Edits to a nanobody designed against a LysR family transcriptional regulator

The target was a LysR family transcriptional regulator from Bacillota, possibly a single domain of it: MKAGYSLWIKSDDGTKVFGQGPYRLLVLVDKLGSLNKAASEMGMAYSKALNILKNAERELKIELLEREIGGVKGGGSKLTQEAKDLMEKYERFRNDAAEEIERIYEKYFA

The starting binder was a nanobody, numbered sequentially along its chain: QVQLQESGGGLVQPGGSLRLSCAASGTNFIFDSLGWYRQAPGKERELVASIGVLGTTRYAESVEGRFTISRDNVKNTLYLQMNSLKPEDTAMYYCRDYNNNSWGQGTQVTVSS

All structures and effects on binding described here were computed, not measured.

The first candidate changed I to F at position 30 and L to I at position 54: a worse predicted binder than the starting design. In CDR1, F30 kept the contact with target K31 and also reached V27. In CDR2, L54 had rested against target D30, K84 and M87, whereas I54 retained only M87. Binder T56 also lost its hydrogen bond to target E88, and binder R58 its contact with R92. The loosened CDR2 may have been responsible, although the edits were not separated. The starting design remained the running best.

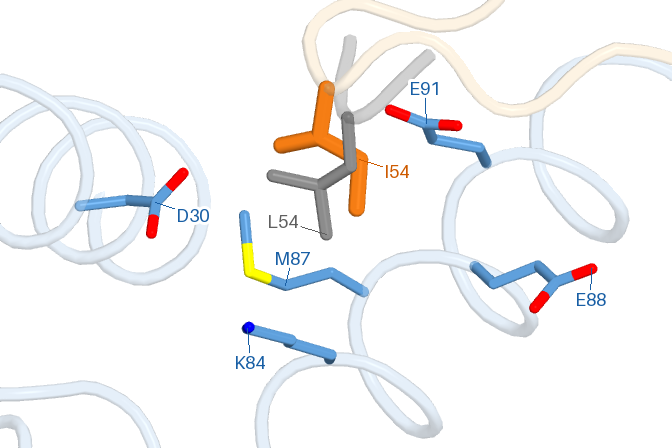
L to I at position 54 is shown with the old side chain in gray, the new one in orange, and target D30, K84, M87, E88 and E91 in blue. Each close-up shows one of several predicted models, with close polar atoms joined by dashes; a bond that most other predictions lack is treated as absent in the text.

After edits of F to W at position 31 and D to E at position 32, binding was predicted to improve. W31 kept target V27 and L28 but exchanged R24 for K31 and L32. D32 had lacked a steady partner, while the longer E32 formed a salt bridge with target R24. In CDR3, N99 gained a hydrogen bond to target Q20, although R96 lost its salt bridge to target E99 and N100 its backbone bond to target K2. Neither CDR1 edit could be credited alone, and both were carried forward.

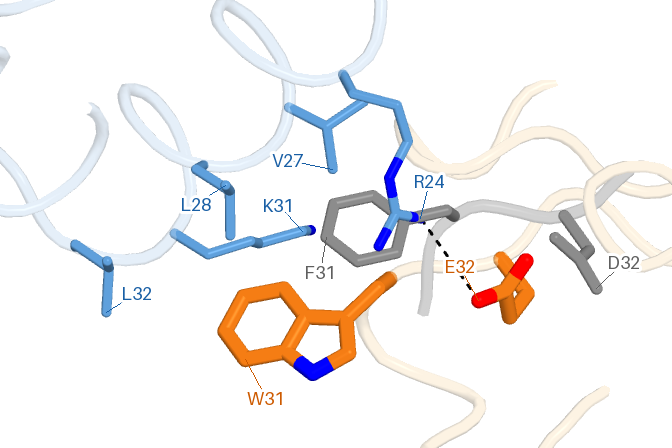
F to W at position 31 and D to E at position 32 are shown with target R24, V27, L28, K31 and L32.

With R changed to Y at position 96, the binder was expected to bind less strongly than the running best. This CDR3 arginine had only grazed target A98, E99 and E102, and tyrosine brushed A98 alone. Binder N101 gained contact with target K2, but the salt bridge from E32 to target R24 disappeared. A positive charge near the target's glutamates probably helped even without close pairing, and R96 was kept.

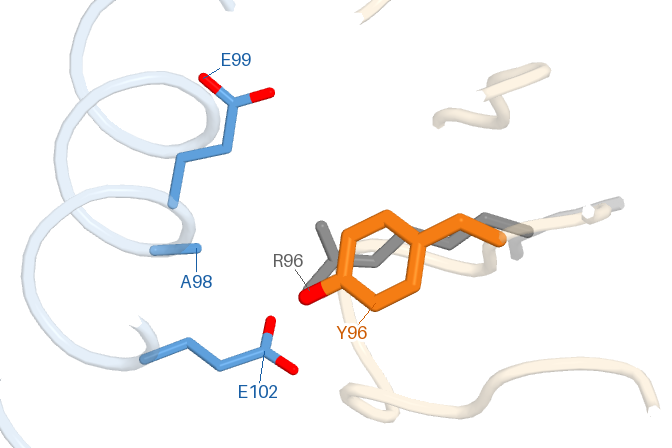
R to Y at position 96 is shown with target A98, E99 and E102.

The modelled interaction suffered when S to T at position 33 was combined with Y to E at position 98. In CDR1, S33 had been in marginal contact with target Y23, E91, R94 and N95, and T33 formed hydrogen bonds to E91 and N95. In CDR3, however, E98 gave up most of the tyrosine's contact with target N95. Framework Y37 lost its hold on target E99, and E32 its salt bridge to target R24. Placing an acid near target E99 may have outweighed the new bonds. Neither edit was retained.

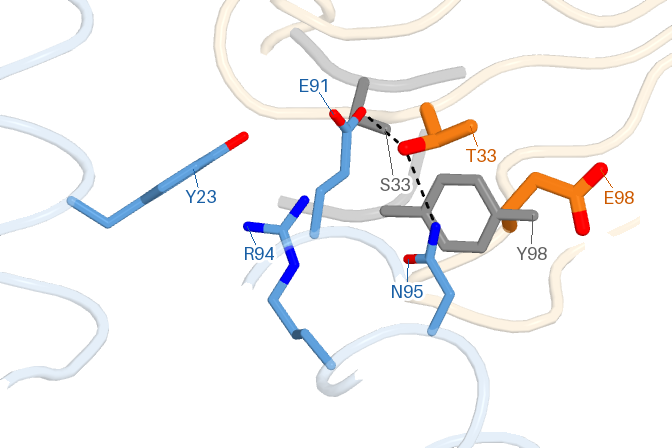
S to T at position 33 and Y to E at position 98 are shown with target Y23, E91, R94 and N95.

The next candidate changed Y to W at position 98: a better binder by prediction. Both aromatic side chains lay against target N95, and the only added contact was between binder N101 and target K2. The larger indole ring plausibly covered this part of the target helix more fully. W98 joined W31 and E32 in the running best.

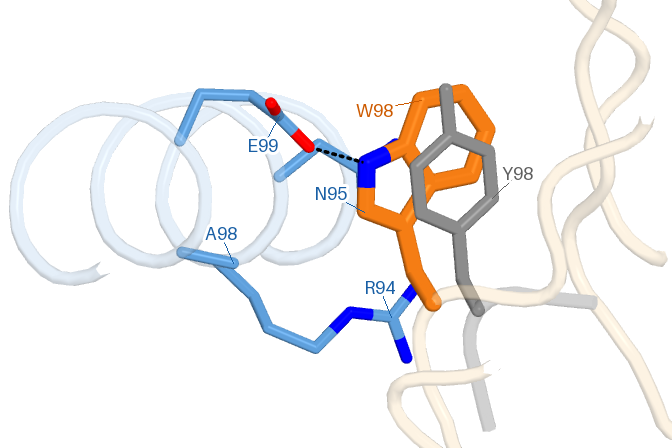
Y to W at position 98 is shown with target R94, N95, A98 and E99.

After S to M at position 33, computed binding was greatly reduced. Methionine pressed against target E91 and N95, which serine had only skimmed, and binder W31 gained contact with target V27. However, binder V53 lost a backbone hydrogen bond to target K31, and N101 no longer rested on target K2. A long, nonpolar side chain may have crowded this polar site and displaced the neighboring loops. The edit was discarded.

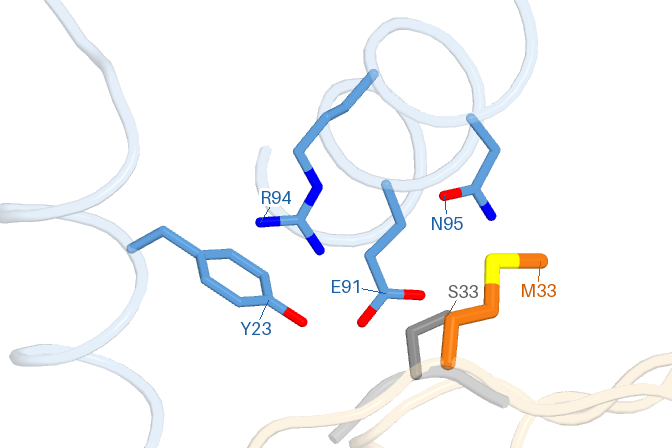
S to M at position 33 is shown with target Y23, E91, R94 and N95.

With W changed to F at position 98, the binder was predicted to hold the target less strongly. Phenylalanine still lay against target N95, but the contact between binder N101 and target K2, which had appeared with tryptophan, was lost. Together with the tyrosine comparison, this suggested that a single aromatic ring did less here than an indole. W98 stayed.

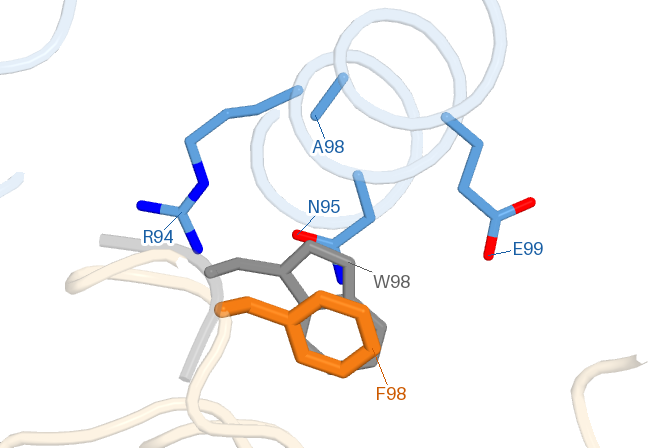
W to F at position 98 is shown with target R94, N95, A98 and E99.

The computed interaction suffered in the candidate carrying S to G at position 33. Serine's light contacts with target Y23, E91, R94 and N95 gave way to no steady contact, and binder N99 lost its hydrogen bond to target R94. Small size alone therefore seemed insufficient, perhaps because glycine lacks the hydroxyl and makes the backbone more flexible. The running best was unchanged.

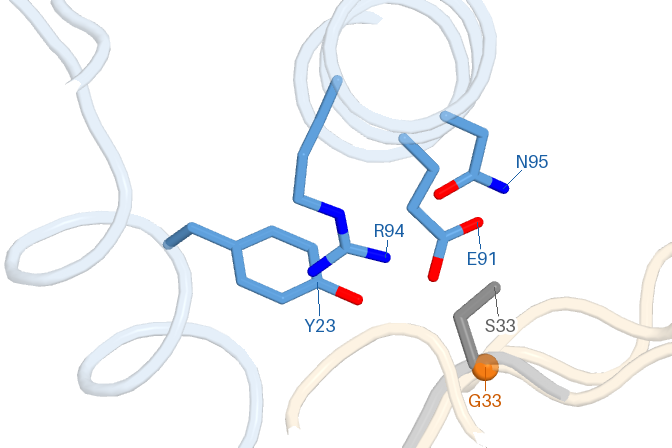
S to G at position 33 is shown with target Y23, E91, R94 and N95.

The next candidate changed W to F at position 31: a better predicted binder. In the running best, W31 had contacted target L28 and K31, whereas the restored phenylalanine settled against R24, V27 and L28. Binder S33 gained contact with target E91 and a hydrogen bond to N95, and W98 reached target E99, although V53 lost its backbone bond to target K31. The smaller ring apparently let the other contacts seat better. This candidate became the running best, hinting that the earlier paired gain had owed more to E32 than to W31.

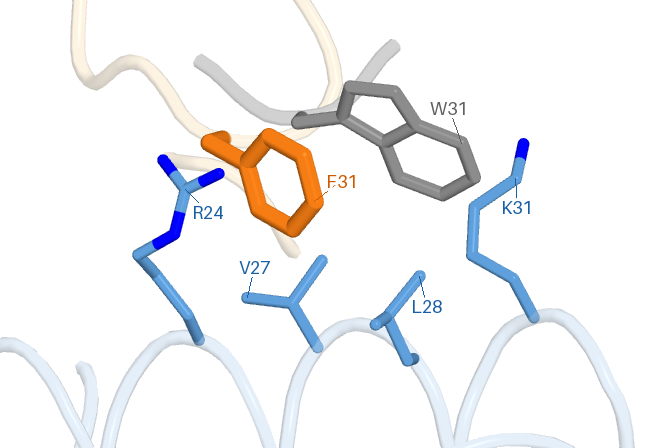
W to F at position 31 is shown with target R24, V27, L28 and K31.

After W to R at position 98, predicted binding fell sharply. Tryptophan had lain across target N95 and E99 and donated a hydrogen bond to E99. Arginine only grazed N95, A98 and E99, forming no salt bridge despite its complementary charge. Binder Y37 lost its hydrogen bond to target E99, while L54 and T56 lost packing against target D30 and E88, respectively. The site seemed to favor a broad ring over a flexible cation, and W98 was kept.

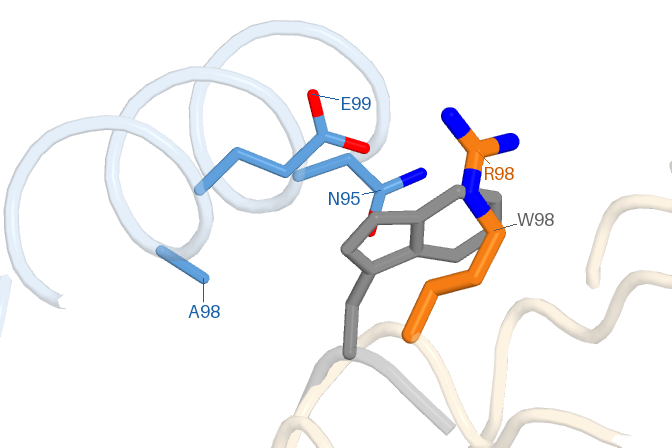
W to R at position 98 is shown with target N95, A98 and E99.

With S changed to H at position 33, the binder was expected to bind far less strongly. Like serine, histidine contacted target E91 and formed a hydrogen bond to N95, and the only loss was the bond from framework W103 to target E102. These contacts did not explain so large a drop, although crowding would also fit the methionine result. The edit was not carried forward.

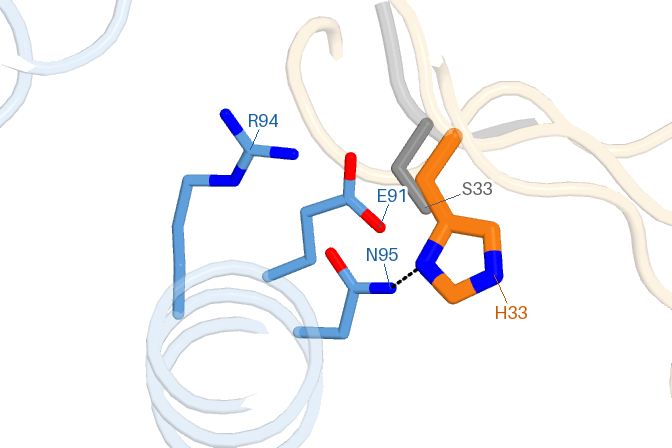
S to H at position 33 is shown with target E91, R94 and N95.

The modelled interaction suffered greatly when L to F at position 54 was combined with R to F at position 96. F54 kept leucine's contacts with target D30, K84 and M87 and added E88, against which binder T56 no longer rested. R96 had formed salt bridges with target E99 and E102, whereas F96 had no steady partner, and W103 lost its bond to target E102. New hydrogen bonds from binder S33 and N101 did not compensate. The lost charge was a likely contributor, given the tyrosine result at position 96, but F54 may have shared the cost. Both edits were dropped.

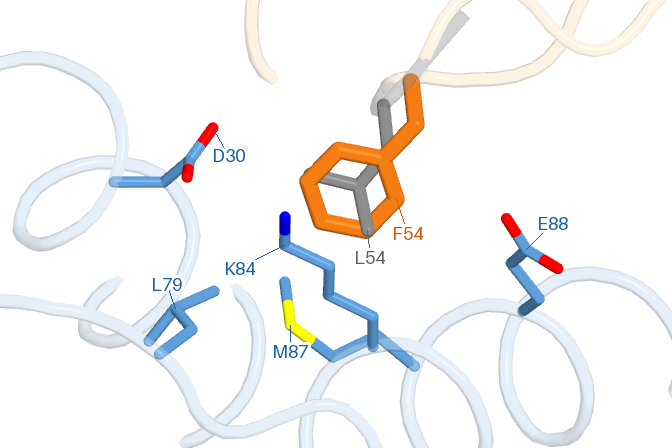
L to F at position 54 is shown with target D30, L79, K84, M87 and E88.

The next candidate changed L to A at position 54: a far worse binder by prediction. Alanine kept none of leucine's contacts with target D30, K84 and M87. Binder T56 also lost both its packing and its hydrogen bond at target E88, and I30 left target K31. Leucine thus appeared to anchor CDR2 by reaching the methionine and the nonpolar parts of the charged residues around it, and it was retained.

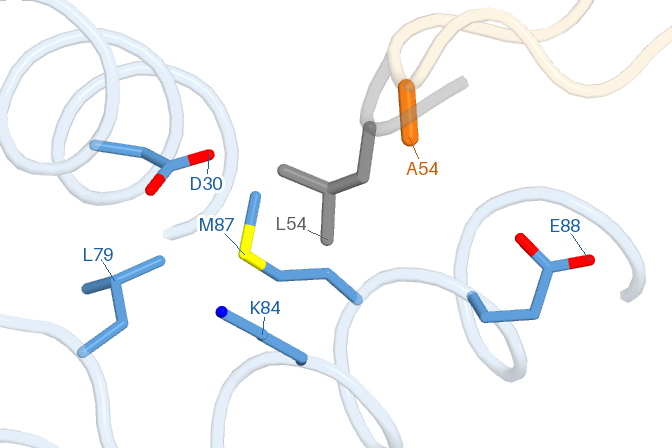
L to A at position 54 is shown with target D30, L79, K84, M87 and E88.

After W to G at position 98, computed binding was reduced. The indole's packing against target N95 and E99 and its hydrogen bond to E99 gave way to faint contact with N95 and A98. Binder R96 and W103 both lost their bonds to target E102, suggesting that the ring also supported nearby interactions. The penalty was smaller than with arginine, so an empty space may have been easier to tolerate than a poorly fitting side chain. The running best stood.

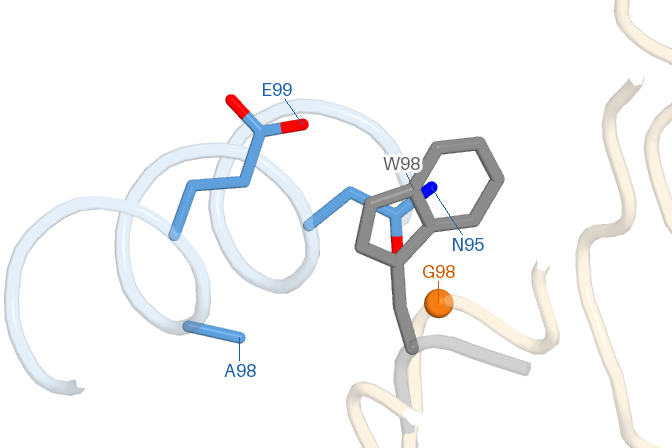
W to G at position 98 is shown with target N95, A98 and E99.

With G changed to L at position 52 and N to Y at position 99, the binder was predicted to bind less strongly. In CDR2, G52 had scarcely reached target E91, while L52 lay against E88 and E91. In CDR3, Y99 kept contact with target R94 and added Q20, but lacked asparagine's hydrogen bond to R94. Binder L54 also parted from target D30. The added bulk may have cost more in existing interactions than it supplied, although neither edit was tested alone. Neither was kept.

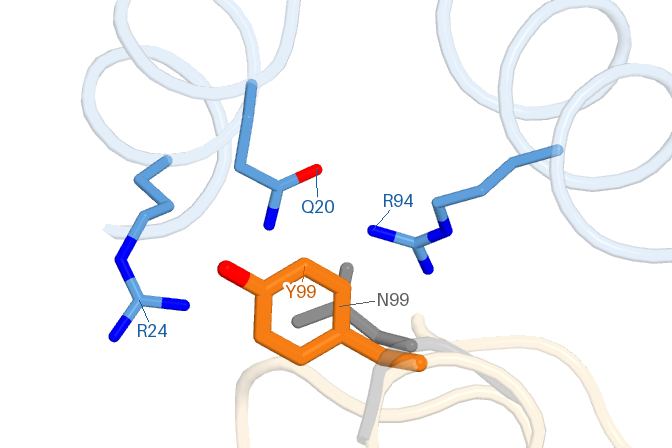
N to Y at position 99 is shown with target Q20, R24 and R94.

The predicted interaction was essentially unaffected by R to W at position 58. This CDR2 arginine had rested against target R92, bringing like charges together, whereas tryptophan made no steady contact. Relief of the repulsion may have offset the lost packing. The running best kept R58.

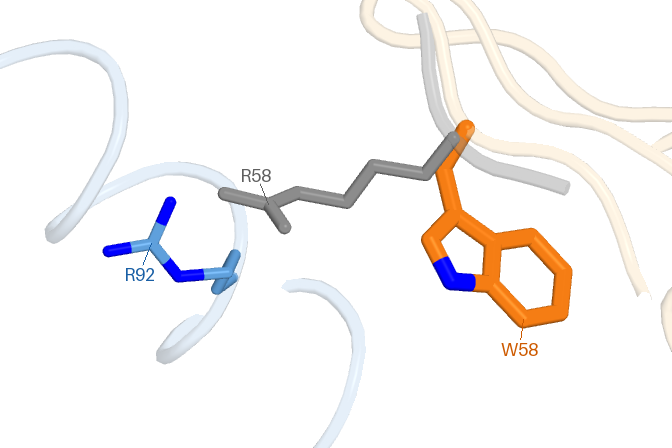
R to W at position 58 is shown with target R92.

The best design overall differed from the start by D to E at position 32 and Y to W at position 98. It was predicted to bind far better than the starting design, with moderate confidence in its modelled interface.

Its sequence was: QVQLQESGGGLVQPGGSLRLSCAASGTNFIFESLGWYRQAPGKERELVASIGVLGTTRYAESVEGRFTISRDNVKNTLYLQMNSLKPEDTAMYYCRDWNNNSWGQGTQVTVSS

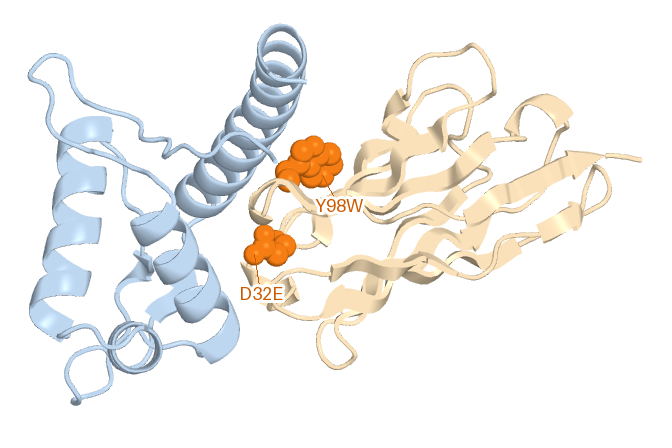
The whole final complex is shown with the target in pale blue, the binder in pale orange, and the edited side chains E32 and W98 as orange spheres.

The predictions favored a binder that met this largely helical site with well-fitted nonpolar side chains and selected polar partners. The clearest preferences were tryptophan at position 98 across target N95 and E99, leucine at 54 against target D30, K84 and M87, phenylalanine at 31 against target R24, V27 and L28, and positively charged arginine at 96 beside target E99 and E102. Position 33 suited a small, polar serine near target E91 and N95. Glutamate at 32 probably helped, although it was never tested alone and had no steady contact in the final model, while position 58 tolerated tryptophan without gain. The predictions disfavored bulky side chains or glycine at 33, shortening of L54 to alanine, uncharged rings at 96, and smaller rings, arginine or glycine at 98.